A nanobody against a phage SprT-like protein

The target was the SprT-like protein of an uncultured Caudovirales phage, possibly a single domain of it.

Target sequence: MEVPTQASPPRDRQRQSSPFMKIPTQFQLAGSTWTVTQIQDYNLLGSCNRDTRQILLKKNVMQEVKEQTFYHELVHAIYYMLGRDEHDEKEVDVIATFLHHFLQTAKY

Starting nanobody, numbered sequentially along the chain: QVQLVESGGGLVRTGGSLRLSCAASGSTLSGYDVKWYRQAPGLQREWIATISYRGYPVYASSVEGRFTGSRENEETVYLYLNNLEPEDTAVYYCEVVSRSRGTTYWGQGTQVTVSS

This is the structural model for those sequences.
Amino acid sequence: MEVPTQASPPRDRQRQSSPFMKIPTQFQLAGSTWTVTQIQDYNLLGSCNRDTRQILLKKNVMQEVKEQTFYHELVHAIYYMLGRDEHDEKEVDVIATFLHHFLQTAKY
Amino acid sequence: QVQLVESGGGLVRTGGSLRLSCAASGSTLSGYDVKWYRQAPGLQREWIATISYRGYPVYASSVEGRFTGSRENEETVYLYLNNLEPEDTAVYYCEVVSRSRGTTYWGQGTQVTVSS
Repeated sequence: MEVPTQASPPRDRQRQSSPFMKIPTQFQLAGSTWTVTQIQDYNLLGSCNRDTRQILLKKNVMQEVKEQTFYHELVHAIYYMLGRDEHDEKEVDVIATFLHHFLQTAKY
Repeated sequence: QVQLVESGGGLVRTGGSLRLSCAASGSTLSGYDVKWYRQAPGLQREWIATISYRGYPVYASSVEGRFTGSRENEETVYLYLNNLEPEDTAVYYCEVVSRSRGTTYWGQGTQVTVSS
């Protein structure tokens, strides 16, 4: 079941229906601003820093990997905003995977 | 308390191969990023590879194509060193990186020596 995009051309609609989502450069959690920066030659896929409210992502990876990594770091950011400094990486990854899949498949 | 142990180093001729291992004593490495560094005599420690929590490897350009990182089980992360050159001679270290701010752990290193 597909819903046409507004006045977009058919090619743009097909590209907009891709499972890949745009990664933000900033967002808000509970009134606090977080930034997302993509780093060339980063030695991690991603990181989340509570003190600077930054998510860093490796720039040169496949888009699917970058998106999965972003949601993983977003879950870390949410836990930090809840006041949690110790995070179970398996739990974080499961939540991030479900969030990513929900956002990829949700219809409006 | 968690201690990282690297192993698998040794003496090998140019063109040879080695498999390095990184394991946590008393714990698993499941769910953590593992970084590999090396330090040659007189040089600063150089990042060479990261194997992500899901097993996705990333490499420094200096080793890409010759080194391969993998997670083959929950307890151990491997770094396969292929087509070794004398310039690869160094002490190799692993580091476990928690995405939370909890703890960063380092091993004591394993020596790799590549002879001509």

All structures and binding effects described here were predicted by computation, not measured.

For the binder carrying glutamine in place of Ser30, histidine in place of Tyr53 and phenylalanine in place of Tyr56, predicted association with the target was strongly disfavored relative to the parent, the best design so far. The variant could not be placed reliably. In the parent, CDR1 Ser30 hydrogen-bonded to the target's Lys90. In CDR2, Tyr53 packed against and hydrogen-bonded to the target's His72 and Asp93, while Tyr56 lay on its Leu45 and Val65. The shorter histidine may not have reached both partners, but no single mutation could be blamed.

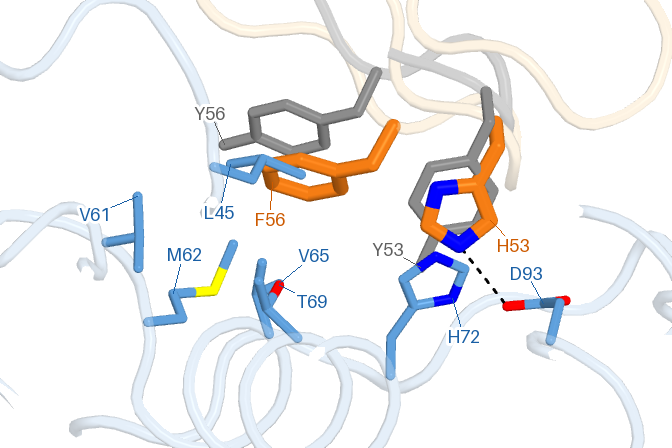
Histidine in place of Tyr53 and phenylalanine in place of Tyr56 near target Leu45, Val65, His72 and Asp93, with old side chains gray, new ones orange and target residues blue. Here and below, any dashes link polar atoms that lie close in one sampled model; some don't hold up in repeat predictions, and the text doesn't count them.

With histidine in place of Arg99 in CDR3, engagement with the target likely remained steady. The arginine had formed a salt bridge with target Glu73, hydrogen-bonded to the backbone of Gly46 and packed on His76 and Glu89. Histidine kept only the Glu89 contact and added a hydrogen bond from its own backbone to target Tyr80. The salt bridge was apparently dispensable, but the mutation was not kept.

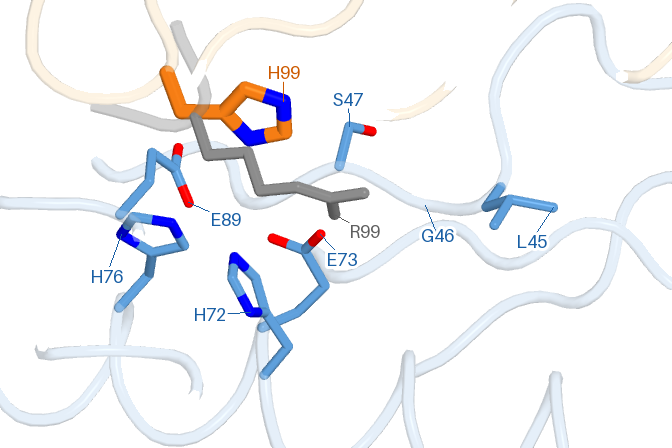
Histidine in place of Arg99, with target Gly46, Glu73, His76 and Glu89.

The sequence containing tryptophan in place of Ser30 was predicted to bind about as tightly as the parent. The hydrogen bond to target Lys90 gave way to packing against that lysine, the binder shifted, and its framework Glu74 gained a salt bridge to the same residue. These exchanges seemed to balance, and the parent stayed.

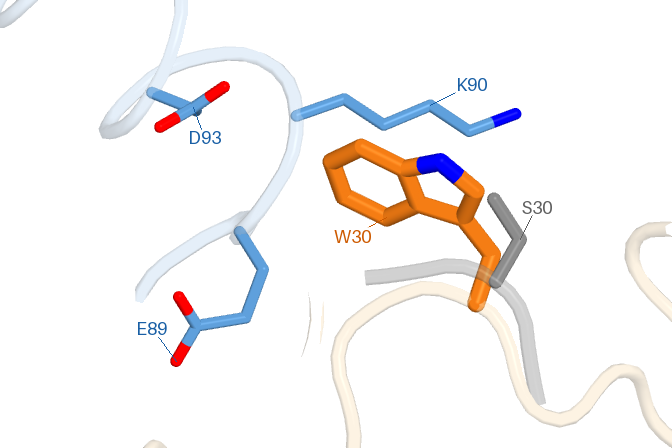
Tryptophan in place of Ser30, with target Glu89, Lys90 and Asp93.

Asparagine in place of Ser30, arginine in place of Ser52 and lysine in place of Arg54 together left predicted association heavily disfavored, with no dependable binding mode. The binder's Ser52 had sat against target Leu45, and Arg54 had made a salt bridge to target Asp93 and a hydrogen bond to Thr97. A long, charged arginine might fit poorly where a small serine met a leucine, although that mutation was never tested alone.

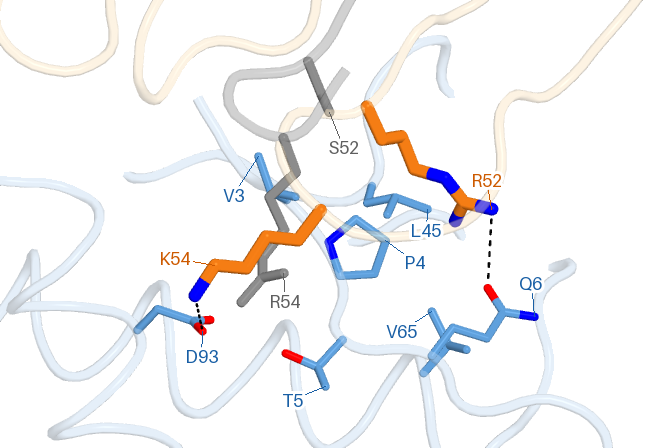
Arginine in place of Ser52 and lysine in place of Arg54, with target Leu45, Val65 and Asp93.

With serine in place of Arg54, leucine in place of Ser98 and histidine in place of Arg99, engagement likely faded. Ser54 lost the links to target Asp93 and Thr97 and only grazed Leu45. The binder's position 98 made no persistent contact with either side chain, and His99 hydrogen-bonded to target His76. Since His99 alone had been neutral, suspicion fell on the other two mutations or on the combination.

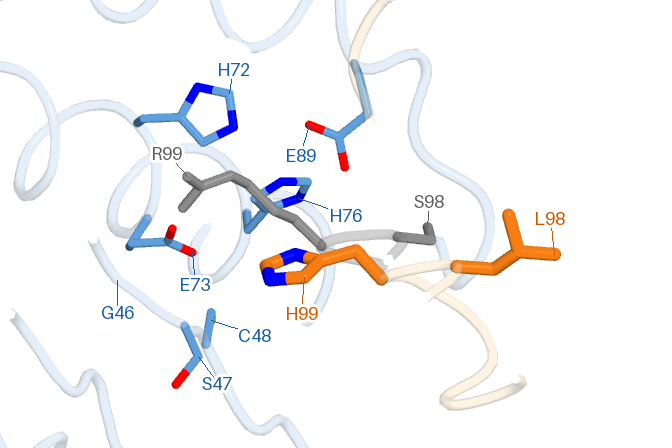
Leucine in place of Ser98 and histidine in place of Arg99, with target Glu73, His76 and Glu89.

The sequence containing glutamine in place of Lys35, tyrosine in place of Arg54 and histidine in place of Ser98 was predicted to bind far more loosely. In the parent, CDR1 Lys35 hydrogen-bonded to target Asn43 and packed on Leu44, while Arg54 held Asp93 and Thr97. Disturbing two separate parts of the interface may have been too much, but the model offered no trustworthy pose from which to judge.

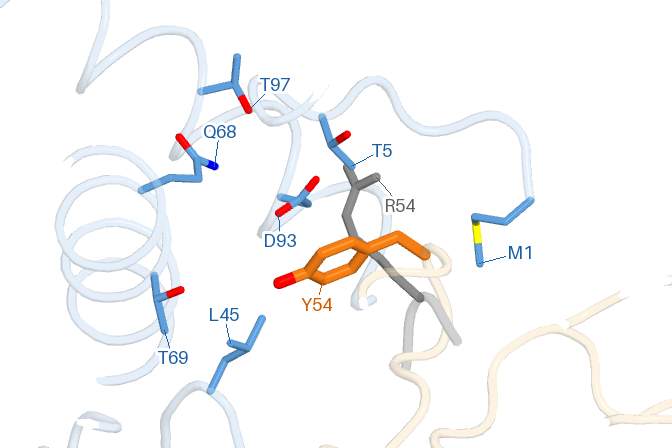
Tyrosine in place of Arg54, with target Gln68, Thr69, Asp93 and Thr97.

For the binder carrying threonine in place of Pro57, leucine in place of Val58 and histidine in place of Arg99, predicted association was favored over the parent. In CDR2, Val58 had touched only the target's Lys58, whereas the longer leucine also reached the target loop of Asn43, Leu44 and Leu45. Thr57, like the proline, had no lasting contact. His99 packed on target His76 and Glu89, its backbone bonded to Tyr80, and the binder's Glu74 paired with target Lys90. The broader hydrophobic packing of Leu58 was a plausible source of the gain, though it was not isolated. All three mutations were carried forward.

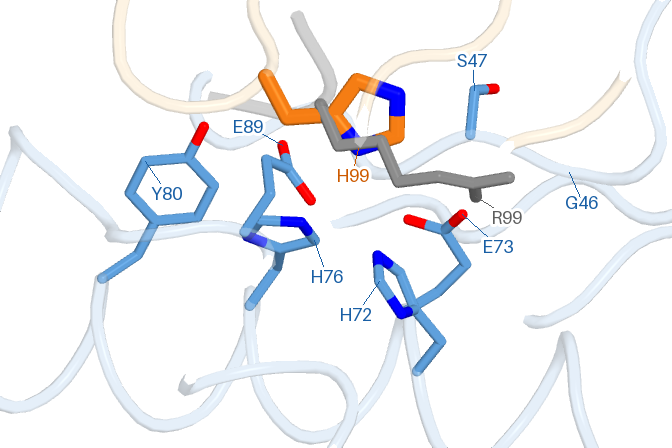
Histidine in place of Arg99, with target Glu73, His76, Tyr80 and Glu89.

With glycine in place of Leu58, engagement likely fell away sharply, and no convincing complex emerged. Glycine had no side chain to offer the target's Asn43, Leu44, Leu45 and Lys58, and it may also have made the binder's backbone more flexible. This suggested that hydrophobic bulk mattered here, and the leucine stayed.

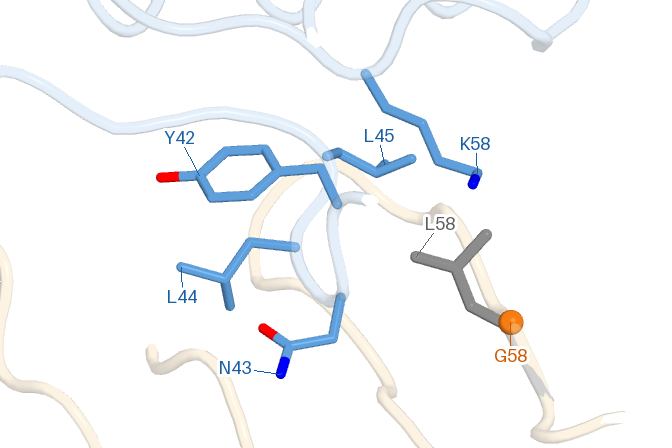
Glycine in place of Leu58, laid onto the parent's pose, with target Asn43, Leu44, Leu45 and Lys58.

The sequence containing phenylalanine in place of Val97 in CDR3 was predicted to bind much more tightly. The valine had made no steady contact, and the phenylalanine only brushed target Tyr80, too little to explain so large a gain. Nearby, however, the binder's His99 gained packing on target Cys48 and Tyr80 and a hydrogen bond to Tyr80, while Ser100 lost its packing on target His87. The ring may have acted indirectly, by settling CDR3 against the target. This variant became the parent.

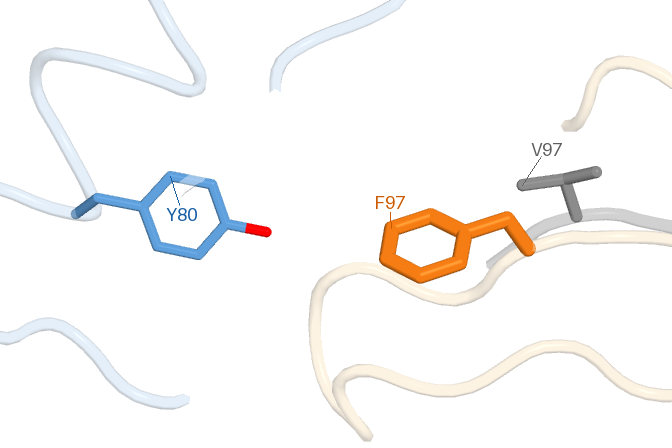
Phenylalanine in place of Val97, with target Tyr80.

For the binder carrying glutamine in place of Arg54, predicted association was on par with the parent. The salt bridge to target Asp93 and the hydrogen bond to Thr97 were traded for a hydrogen bond to Thr69. A long, neutral polar side chain apparently sufficed, which argued against charge loss alone as the cause of the earlier setbacks involving this position. Arg54 was retained.

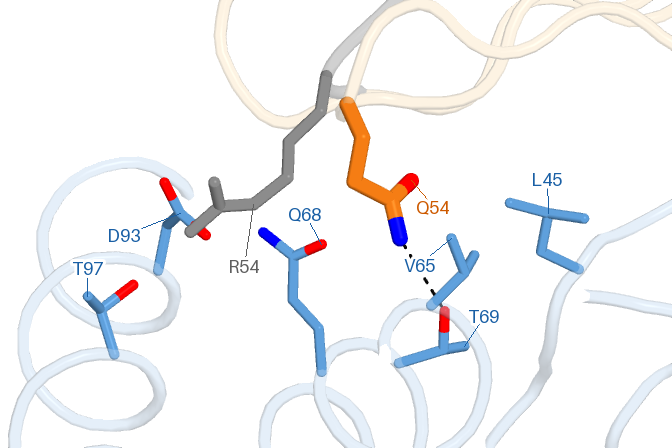
Glutamine in place of Arg54, with target Thr69, Asp93 and Thr97.

With threonine in place of Ser30, engagement likely held steady. In this parent the serine only skimmed target Glu89 and Lys90. Threonine, a methyl group larger, packed on Lys90, but this seemed to add little and was not adopted.

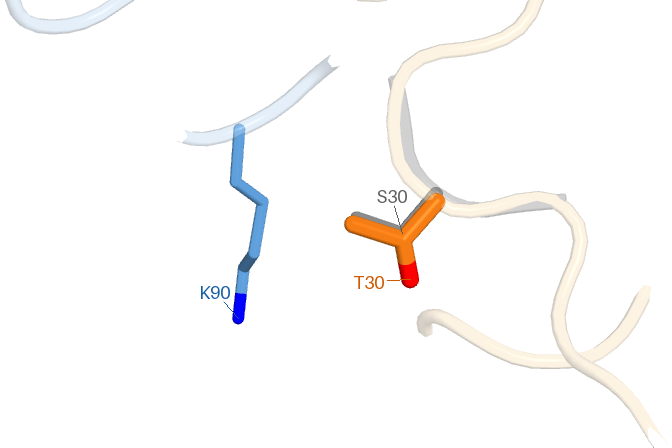
Threonine in place of Ser30, with target Lys90.

The sequence containing tryptophan in place of Phe97 was predicted to bind more loosely. The light touch on target Tyr80 disappeared and nothing replaced it. As valine had also done less well, the position seemed to need a particular fit, with the indole perhaps too large to support CDR3 in the same way. Phe97 remained.

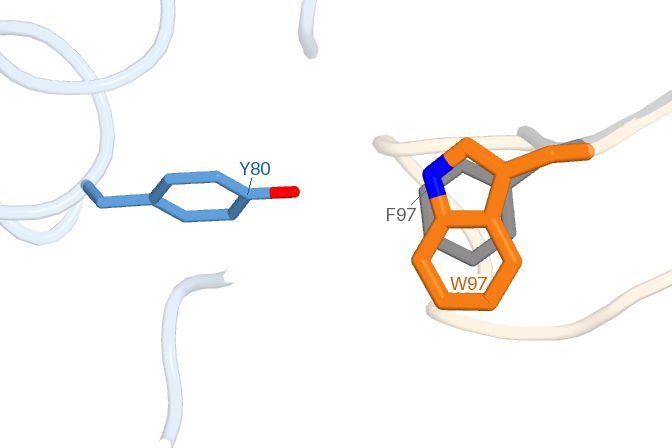
Tryptophan in place of Phe97, with target Tyr80.

For the binder carrying threonine in place of Ser100 in CDR3, predicted association matched that of the parent. Both small hydroxyl residues packed on target Glu86 and hydrogen-bonded to the backbone of His87. Elsewhere, the binder's Arg54 picked up packing and a hydrogen bond with target Gln68, without evident benefit. The parent was unchanged.

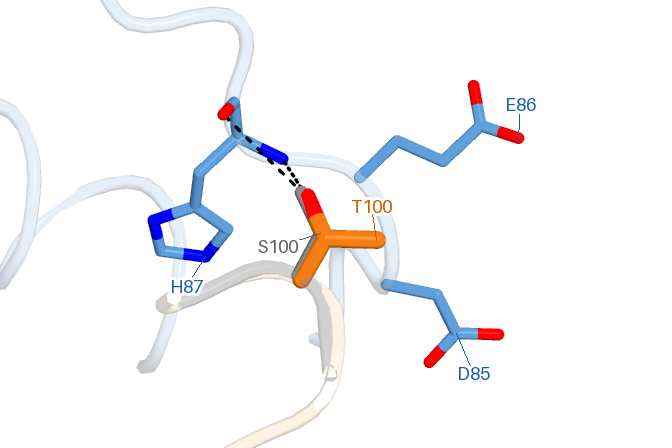
Threonine in place of Ser100, with target Asp85, Glu86 and His87.

With glutamate in place of Ser100, engagement likely weakened. The glutamate still packed on target Glu86, but it lost the hydrogen bond to the His87 backbone and brought two negative charges close together. Repulsion from this acidic target loop, which also holds Asp85, probably contributed, and the serine stayed.

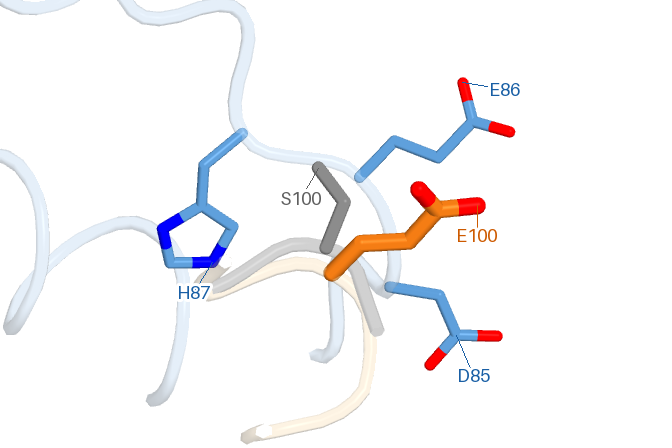
Glutamate in place of Ser100, with target Asp85, Glu86 and His87.

The sequence containing aspartate in place of Gly31, tryptophan in place of Phe97 and phenylalanine in place of Ser100 was predicted to bind far more loosely, and its position on the target was uncertain. CDR1 Gly31 had lain just within reach of target Glu89, so aspartate risked another clash of like charges. Phe100 lacked the serine's hydroxyl, and Trp97 had already been unfavorable alone. Their separate shares could not be resolved.

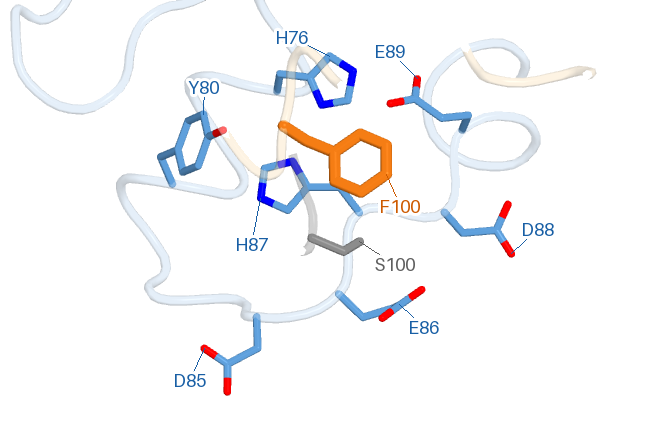
Phenylalanine in place of Ser100, laid onto the parent's pose, with target Asp85, Glu86 and His87.

For the binder carrying alanine in place of Ser30, predicted association was level with the parent. Alanine made only glancing contact with target Lys90, much as serine had. With tryptophan and threonine also neutral, this position appeared to matter little, and the mutation was not kept.

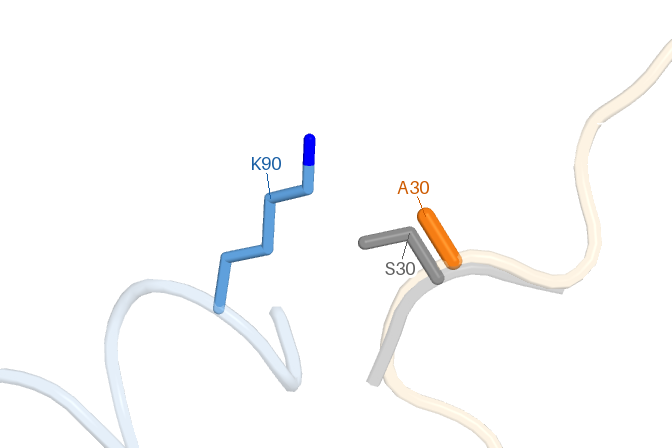
Alanine in place of Ser30, with target Lys90.

The best design overall carried Thr57, Leu58, Phe97 and His99. It was predicted to bind far better than the starting nanobody, through a confidently modelled interface.

Final sequence: QVQLVESGGGLVRTGGSLRLSCAASGSTLSGYDVKWYRQAPGLQREWIATISYRGYTLYASSVEGRFTGSRENEETVYLYLNNLEPEDTAVYYCEVFSHSRGTTYWGQGTQVTVSS

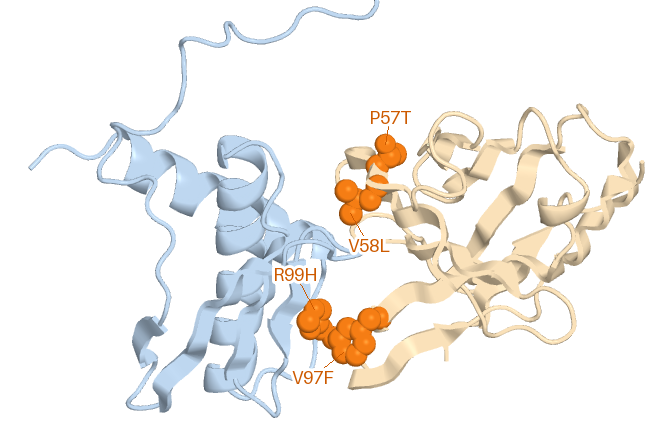
The final complex, with the target pale blue, the binder pale orange and the side chains that differ from the start as orange spheres.

Taken together, the predictions favored a binder that covered the target's Asn43 to Leu45 loop, with a hydrophobic side chain such as leucine at binder position 58 and support from Asp33, Lys35, Trp47, Thr50, Ser52 and Tyr56. The binder's Tyr53 lay against target His72 and Asp93, and its Glu74 paired with target Lys90. Of these, only position 58 was varied alone. Binder position 54 accepted a long polar residue, either arginine or glutamine, and position 30 was permissive.

In CDR3, the predictions favored phenylalanine at 97, accompanied by His99 against target Cys48, His76, Tyr80 and His87, and a small hydroxyl residue at 100 to bond with the His87 backbone. They argued against glycine at binder position 58, tryptophan at 97 and an acidic side chain facing target Glu86, and they urged caution in changing several established contacts at once.